Substitutions in an antibody Fv against UPF0102 protein Csp1_11480

The target is UPF0102 protein Csp1_11480 from Corynebacterium: MDHHTATHSRNLRKVGASGEDTAAAWFTGRGYELLCRNYFTLRGEIDIILRTPESDPDHPALVFVEVKWRLDDRYGRGAEAVTPVKLAAMRHAAVRWLAENPRERTETLRFDVLDITEKEITHYEGVGEW

The starting Fv, numbered sequentially along each chain, is: VH: EVQLVQSGAEVKKPGASVKVSCKASGYTFTDYGIYWVRQAPGQGLEWIGEINPKSGYKNFNEKFKSRATLTVDTSTSTAYLELSSLRSEDTAVYYCARRGSDGYWGQGTLVTVSS VL: DIQMTQSPSSLSASVGDRVTITCKASQNIYEYLAWFQQKPGKAPKGLIYSASSLQSGVPSRFSGSGSGTDFTLTISSLQPEDFATYYCQQKFNIPHTFGQGTKVEIK

The two are predicted to dock like this:
């Protein structure tokens, strides 16, 4: 489902778009290879898909990232843990992306969260199991 | 008023473990992350790790990852740092702090490791 | 890990002096830089966040500047209560490392 123009919310779109640009730069600056941004399916979405650098102990791995970007440091303003429902949706999208990109498949697949505020960036590796 | 109150000073022998508590009050405990920092006598600040009390997500400085455990008890609004296999180099004041713009810190807990 | 290097390690100054402390990051951290003040026997206190934004309740004589890798904390007119050790901290990537500190002493 192509919703780049249809999913606009004035405040949420601004935060999300800026946060995703920051996340992409954050990962590529650490040697990750950017493979895809804003991958959408009917069943779920993934903000960023990357391949690990050799310095990552899981390398070679594909990393499917949820980007959380908030103006506020409070977790309760929409910056929560990735729920089991959200993880399941991300897994469905990841499986579909892998079917479309079989040459990119690695033995290790990982879901990460990048939590971005105006003050700090926190990277959570391997949230939830496959 | 936001407060982080830590447990009292500890004296430990090498090889032992220590568990430092950090009780939060004056705010909703699960709304903010807690991070831990230590400071050896006469030295600078060293980031140990952090925990998100809502999700349970954790991060560690790799230096401590094999020996440090971070937990929370949301029913008591308390965060814990446990450090195992203690060495004399672990002698330090251990601080908890709340993530965010307010920068609230506990008073520190001196852990002394000596034979 | 991102290394944070402060200069100088210590300095002596008089009340009323302009004091400048620098902090260099080993890689681009954009504006994800905080400054802290620590007095003996006390926990650190946040002064500056996001490189240049003043924490609430911090006197306006404190200011921060810089981006990328080079950052500066300035005290425009040093007061008796400002004799302390100052630390920078990067908040761009874990571990959120600190600089080694700058001790500001009375001359």
């Amino acid at each position: 489902m192509d919703h780049h123009t249809a999913t606009h919310s004035r405040n949420l779109r601004k935060v999300g778009a800026s946060g995703e640009d920051t996340a992409a730069a954050w990962f590529t600056g650490r040697g990750y290879e950017l493979l895809c941004r804003n991958y959408f399916t009917l069943r779920g979405e993934i903000d960023i898909i990357l391949r690990t650098p050799e310095s990552d102990p899981d390398h070679p791995a594909l990393v499917f990232v949820e980007v959380k970007w908030r103006l506020d440091d409070r977790y309760g303003r929409g910056a929560e843990a990735v729920t089991p429902v959200k993880l399941a949706a991300m897994r469905h999208a990841a499986v579909r992306w892998l079917a479309e990109n079989p040459r990119e498949r690695t033995e290790t697949l990982r879901f990460d969260v990048l939590d971005i505020t105006e003050k700090e960036i926190t990277h959570y590796e391997g949230v939830g199991e496959w | 008023e936001v407060q982080l109150v830590q447990s009292g000073a500890e004296v430990k022998k090498p090889g032992a473990s220590v568990k430092v508590s950090c009780k939060a009050s004056g705010y909703t405990f699960t709304d903010y992350g807690i991070y831990w920092v230590r400071q050896a006598p006469g030295q600078g600040l060293e980031w140990i790790g952090e925990i998100n009390p809502k999700s349970g997500y954790k991060n560690f400085n790799e230096k401590f990852k094999s020996r440090a455990t971070l937990t929370v008890d949301t029913s008591t609004s308390t965060a814990y740092l446990e450090l195992s296999s203690l060495r004399s180099e672990d002698t330090a004041v251990y601080y908890c702090a709340r993530r965010g713009s307010d920068g609230y810190w506990g008073q520190g807990t001196l852990v002394t490791v000596s034979s | 890990d991102i290394q944070m290097t402060q200069s100088p390690s210590s300095l002596s100054a008089s009340v009323g002096d302009r004091v400048t402390i620098t902090c260099k990051a080993s890689q681009n951290i954009y504006e994800y830089l905080a400054w802290f003040q620590q007095k003996p026997g006390k926990a650190p206190k946040g002064l500056i966040y996001s490189a240049s934004s003043l924490q609430s309740g911090v006197p306006s004589r404190f200011s921060g500047s810089g981006s990328g890798t080079d950052f500066t904390l300035t005290i425009s007119s040093l007061q008796p209560e400002d004799f302390a050790t100052y630390y920078c901290q990067q908040k761009f990537n874990i571990p959120h490392t600190f600089g080694q500190g700058t001790k500001v002493e009375i001359k």

All structures and binding effects here are model predictions, and experiments might show something different.

The first mutant is VL H96R, in CDR-L3, where the histidine hydrogen-bonds to the backbone of target I121. H96R is likely an improvement, and it becomes the reference. The arginine keeps that backbone bond, adds a salt bridge to target E120 and hydrogen-bonds to target T122. Its long side chain ends in a charged group with several donors, which probably lets it serve the acid and the adjoining strand at once.

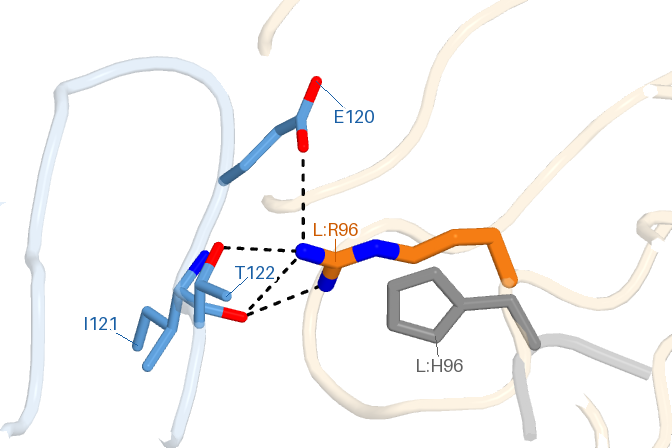
VL H96R beside target E120, I121 and T122, with the old side chain gray, the new one orange and target residues blue. Dashes in these pictures mark polar contacts in a single prediction; a bond that most other predictions lack is treated as absent in the text.

Next is VH Y57F, in CDR-H2, where the tyrosine lies against target A81, Y124 and V127. Should the binder carry Y57F, its affinity is expected to fall, so the tyrosine stays. The phenylalanine still meets target Y124 and picks up E125, but leaves A81 and V127. Although only a hydroxyl has gone, the ring seems to sit differently, and a new hydrogen bond from VH N52 to target Y124 apparently does not compensate.

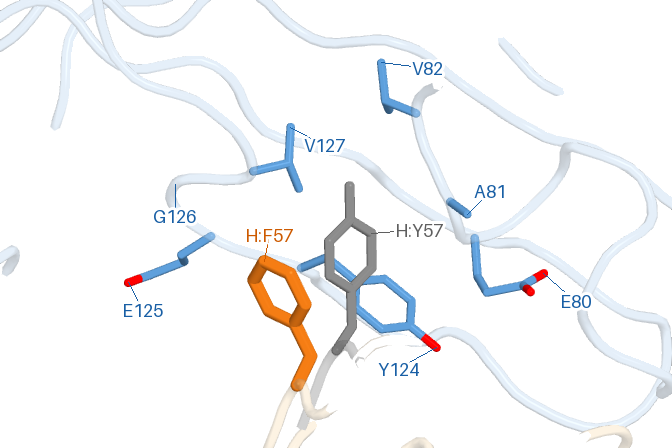
VH Y57F with target A81, Y124, E125 and V127.

VH Y57W puts a larger ring in place of the same tyrosine, against target A81, Y124 and V127. According to the prediction, it makes the binder much worse at holding the target, and it is dropped. The tryptophan touches target Y124, E125 and V127 but misses A81, and nearby VH N59 loses its hydrogen bond to the backbone of target H123. Both replacements give up A81, which suggests that this site needs a particular fit more than it needs aromatic surface.

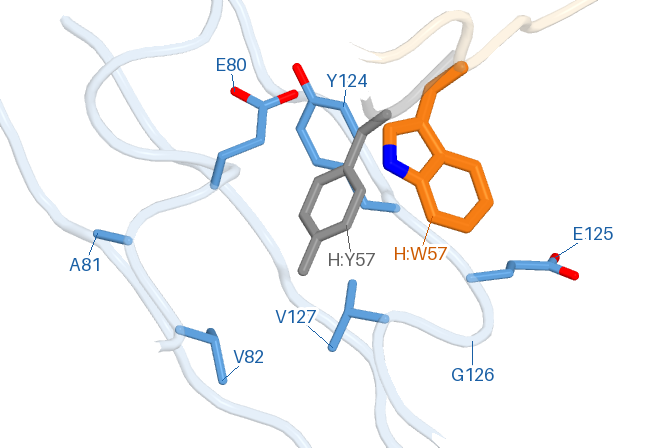
VH Y57W with target A81, Y124, E125 and V127.

VL R96N replaces the arginine that engages target E120, I121 and T122. Compared with the reference, it is predicted to reduce affinity sharply, and R96 is retained. The asparagine makes no lasting contact with the target. It can donate hydrogen bonds, but is presumably too short to deliver them here, and it has no charge to offer target E120.

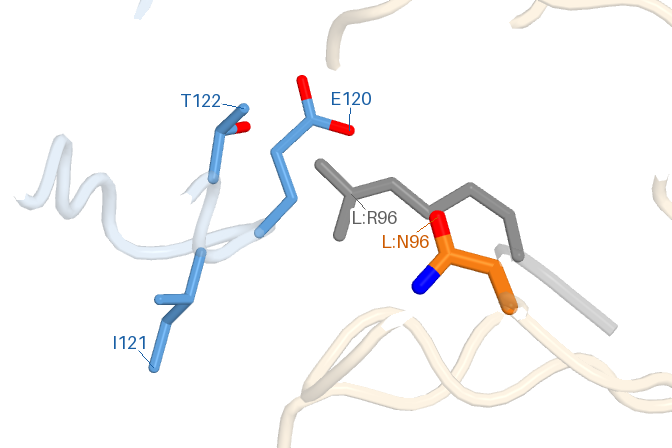
VL R96N with target E120, I121 and T122.

VH S55R changes a CDR-H2 serine that rests against target A81. The computed outcome for engagement of the target is a loss, so the serine stays. The arginine touches the same alanine and finds no new partner. The contacts do not explain the drop, though confining a long, charged side chain without a salt bridge in return may carry a cost.

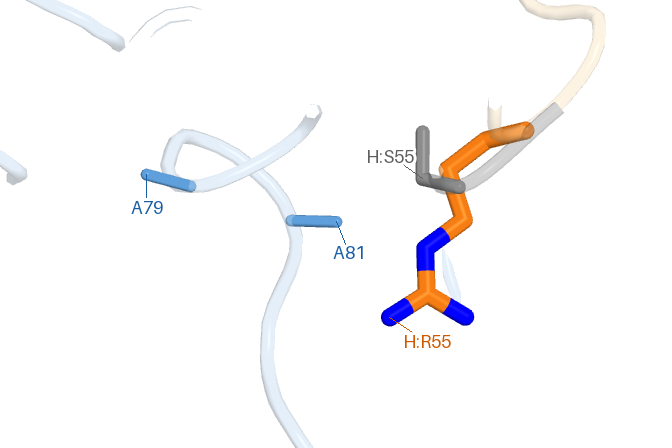
VH S55R near target A79 and A81.

VL Y32F alters a CDR-L1 tyrosine that contacts target N11, K119, E120 and I121 and hydrogen-bonds to the backbone of T117. Carrying Y32F, the binder forms a modelled interaction weaker than that of the reference, which is left unchanged. The phenylalanine stays against target K119, E120 and I121 and exchanges N11 for V15 and I116, but it cannot make the hydrogen bond. The added hydrophobic contact seems a poor trade for the hydroxyl.

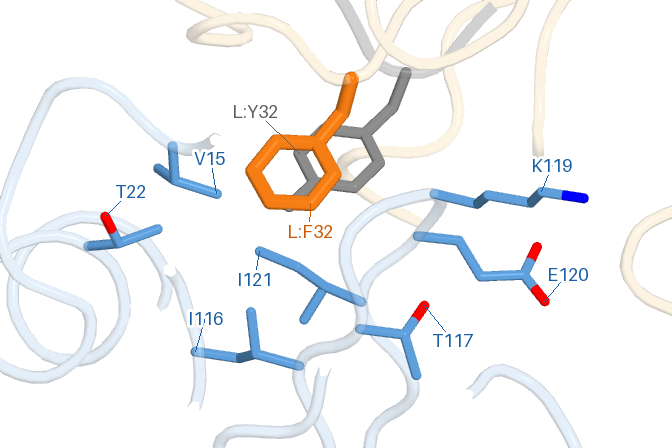
VL Y32F with target V15, I116, T117, K119, E120 and I121.

The next mutant combines VH Y32N+Y57V with VL N93D. In the reference, VH Y32 of CDR-H1 touches target D73 and R74, VH Y57 spans target A81, Y124 and V127, and VL N93 of CDR-L3 lies against target R30. The combination is likely a setback and is not kept. VL D93 gains a salt bridge to target R30 and contact with W26, but VH N32 only grazes the target and VH V57 retains just Y124. The bonds from VH N59 to target H123 and from VH R99 to target D115 also go. Removing the aromatic rings may outweigh the new charge pair, although the substitutions cannot be judged separately.

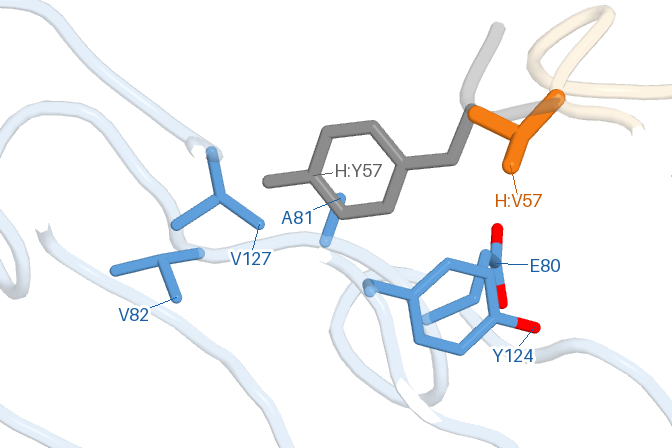
VH Y57V with target A81, Y124 and V127.

VH S55E with VL Y32R+R96A changes the serine by target A81, the tyrosine along target T117 to I121, and the arginine paired with target E120. Should the binder carry this set, its predicted affinity will fall steeply, so none of it goes forward. The Fv settles differently on the target. VH E55 lands near target E80, acid against acid. VL R32 keeps the bond to target T117 but otherwise lies only against I121, and VL A96 has no persistent contact. Losing R96 is a plausible cause given R96N, but the other changes may contribute.

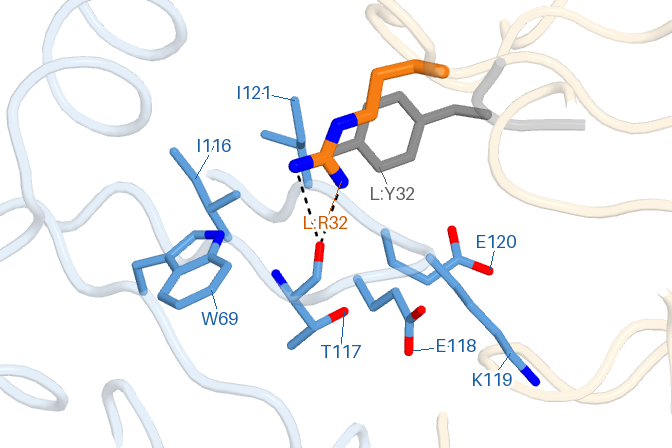
VL Y32R with target T117, K119, E120 and I121.

VH R99K+G100D, in CDR-H3, comes together with VL N93D. VH R99 forms salt bridges with target D115 and E120 and a hydrogen bond with T122, but sits near the positive target R70. VH G100 bonds through its backbone to target K119, and VL N93 touches target R30. According to the prediction, this mutant is better at holding the target, and all three substitutions enter the reference.

VH K99 gives up the salt bridges, escapes target R70 and hydrogen-bonds to target T122 and Y124. VH D100 bonds to target T117 and makes backbone bonds with K119 and E120, despite the matching charge of E120. VL D93 pairs with target R30, and VL E31 with target R13. Relieved repulsion and new polar contacts may explain the gain, but no one substitution can claim it. VL Y32 loses its bond to target T117 here, so that bond is apparently not indispensable.

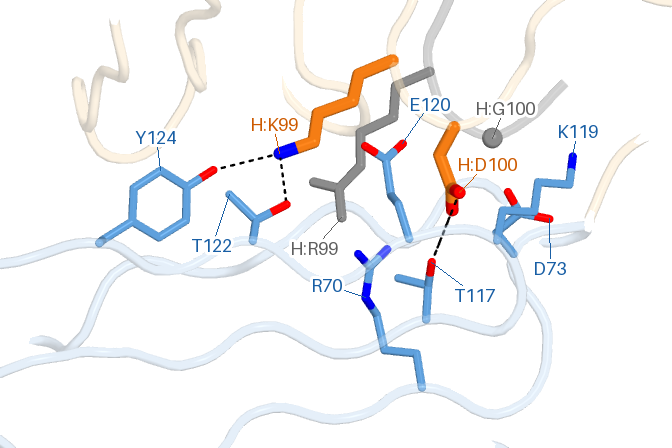
VH R99K+G100D with target R70, T117, K119, E120, T122 and Y124.

The following mutant joins VH Y32T to VL Y49S+S50W. VH Y32 now touches target G76, the framework residue VL Y49 lies against target E118 and K119, and VL S50 of CDR-L2 hydrogen-bonds to the backbone of E118. Compared with the reference, the set is predicted to reduce affinity greatly, and it is discarded. The binding orientation changes, with VH T32 meeting target R77, VL S49 hardly reaching K119, and VL W50 touching E118 without the hydrogen bond. The salt bridge from VL E31 to target R13 is lost too. Swapping large and small side chains may spoil the fit around this target loop, though the blame cannot be divided.

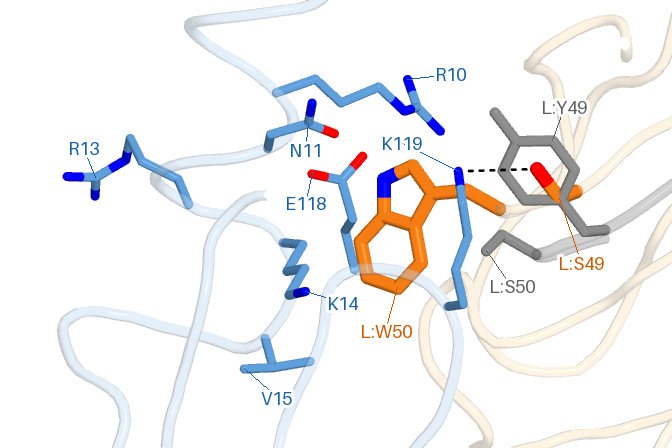
VL Y49S+S50W with target R13, E118 and K119.

VL F92L changes a CDR-L3 phenylalanine that contacts target W26, R30 and I121 and bonds to W26 through its own backbone. The computed outcome for engagement is essentially no change, and the reference keeps F92. Leucine loses target I121 but preserves the backbone bond and the contacts with W26 and R30. A sizeable hydrophobic group seems sufficient against this helix.

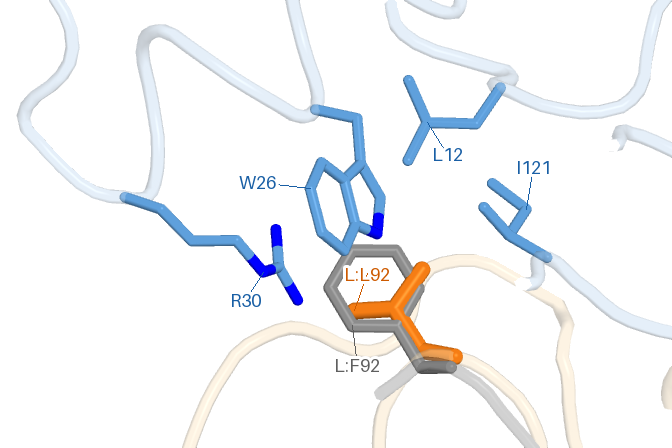
VL F92L with target W26, R30 and I121.

VL Y30W replaces a CDR-L1 tyrosine that touches target S9 and L12. Carrying Y30W, the binder forms a modelled interaction stronger than that of the reference, and this mutant takes its place. The tryptophan lies against T22, A25 and W26 on the target helix, as well as I121 on the strand and R10. VL Y32 regains its bond to target T117, while VL E31 loses its salt bridge to target R13. The broad indole probably helps by covering a largely nonpolar patch that the tyrosine left unused.

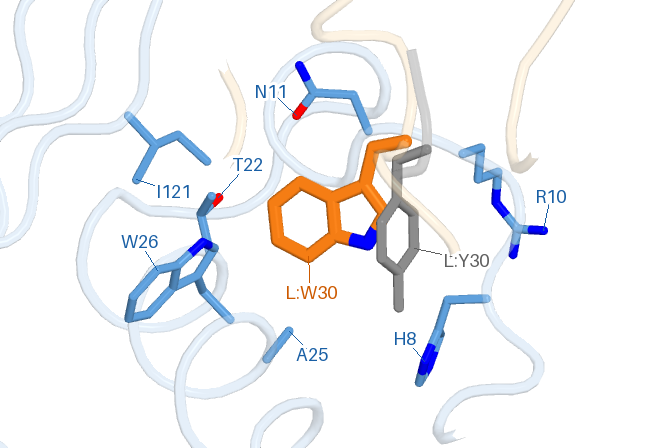
VL Y30W with target R10, T22, A25, W26 and I121.

VL W30Y+D93N+R96H restores the starting light chain, replacing the tryptophan on the target helix, the aspartate paired with target R30 and the arginine paired with target E120. It is likely a large setback, and the reference stands. VL Y30 just brushes target A25, VL N93 touches W26 and R30 without a salt bridge, and VL H96 is scarcely in reach of E120 and I121. This agrees with the single substitutions at 30 and 96, and suggests that the altered CDR-H3 cannot sustain the gain alone.

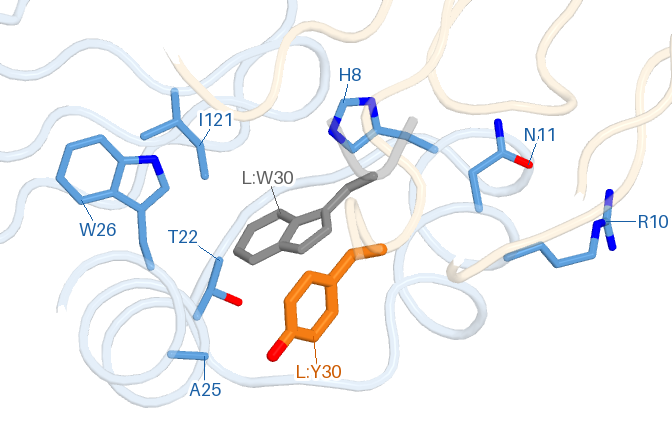
VL W30Y with target R10, T22, A25, W26 and I121.

VL D93R reverses the charge of the aspartate that touches target W26 and forms a salt bridge with R30. Should the binder carry D93R, its affinity is expected to fall, so D93 stays. The arginine puts a positive charge beside target R30, and VL W30 and E31 lose contact with target R10 and N11, respectively. Repulsion in place of attraction is the likely reason, though this does not establish how much aspartate gains over asparagine.

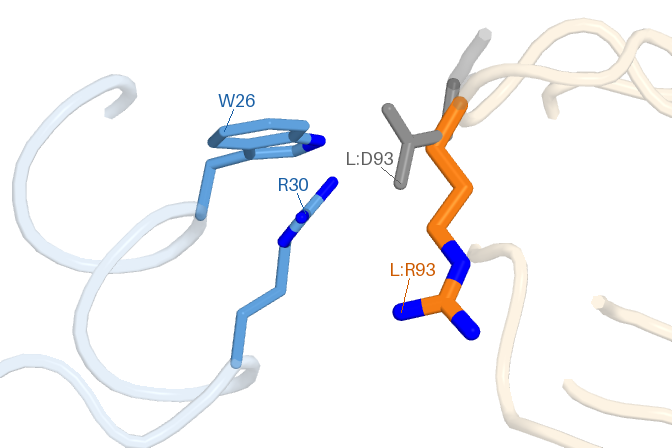
VL D93R with target W26 and R30.

The best design overall carries VH R99K+G100D and VL Y30W+N93D+H96R. It has a confidently modelled interface and is predicted to bind far better than the starting Fv.

Its sequence is: VH: EVQLVQSGAEVKKPGASVKVSCKASGYTFTDYGIYWVRQAPGQGLEWIGEINPKSGYKNFNEKFKSRATLTVDTSTSTAYLELSSLRSEDTAVYYCARKDSDGYWGQGTLVTVSS VL: DIQMTQSPSSLSASVGDRVTITCKASQNIWEYLAWFQQKPGKAPKGLIYSASSLQSGVPSRFSGSGSGTDFTLTISSLQPEDFATYYCQQKFDIPRTFGQGTKVEIK

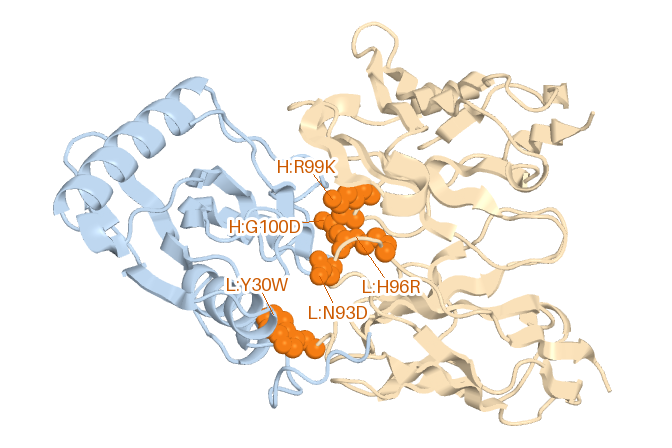
The final complex, with the target pale blue, the binder pale orange and side chains that differ from the start as orange spheres.

Against this target, the predictions favor a binder that holds the stretch from T117 to Y124 with polar contacts and covers the neighboring helix with hydrophobic ones. The clearest preferences are a long, positive arginine at VL 96 for target E120, I121 and T122, and a broad tryptophan at VL 30 for target T22, A25 and W26. Tyrosine is favored at VH 57 and VL 32, while VL 92 accepts phenylalanine or leucine. An acid at VL 93 suits target R30, and VH K99 and D100 supply hydrogen bonds, though their support comes only from a combined mutant.

The predictions argue against short side chains at VL 96, replacing the tyrosine at VH 57, removing the hydroxyl at VL 32, and arginine at VH 55 or VL 93. With less certainty, they also favor keeping VL Y49 and S50 against the target loop at E118 and K119.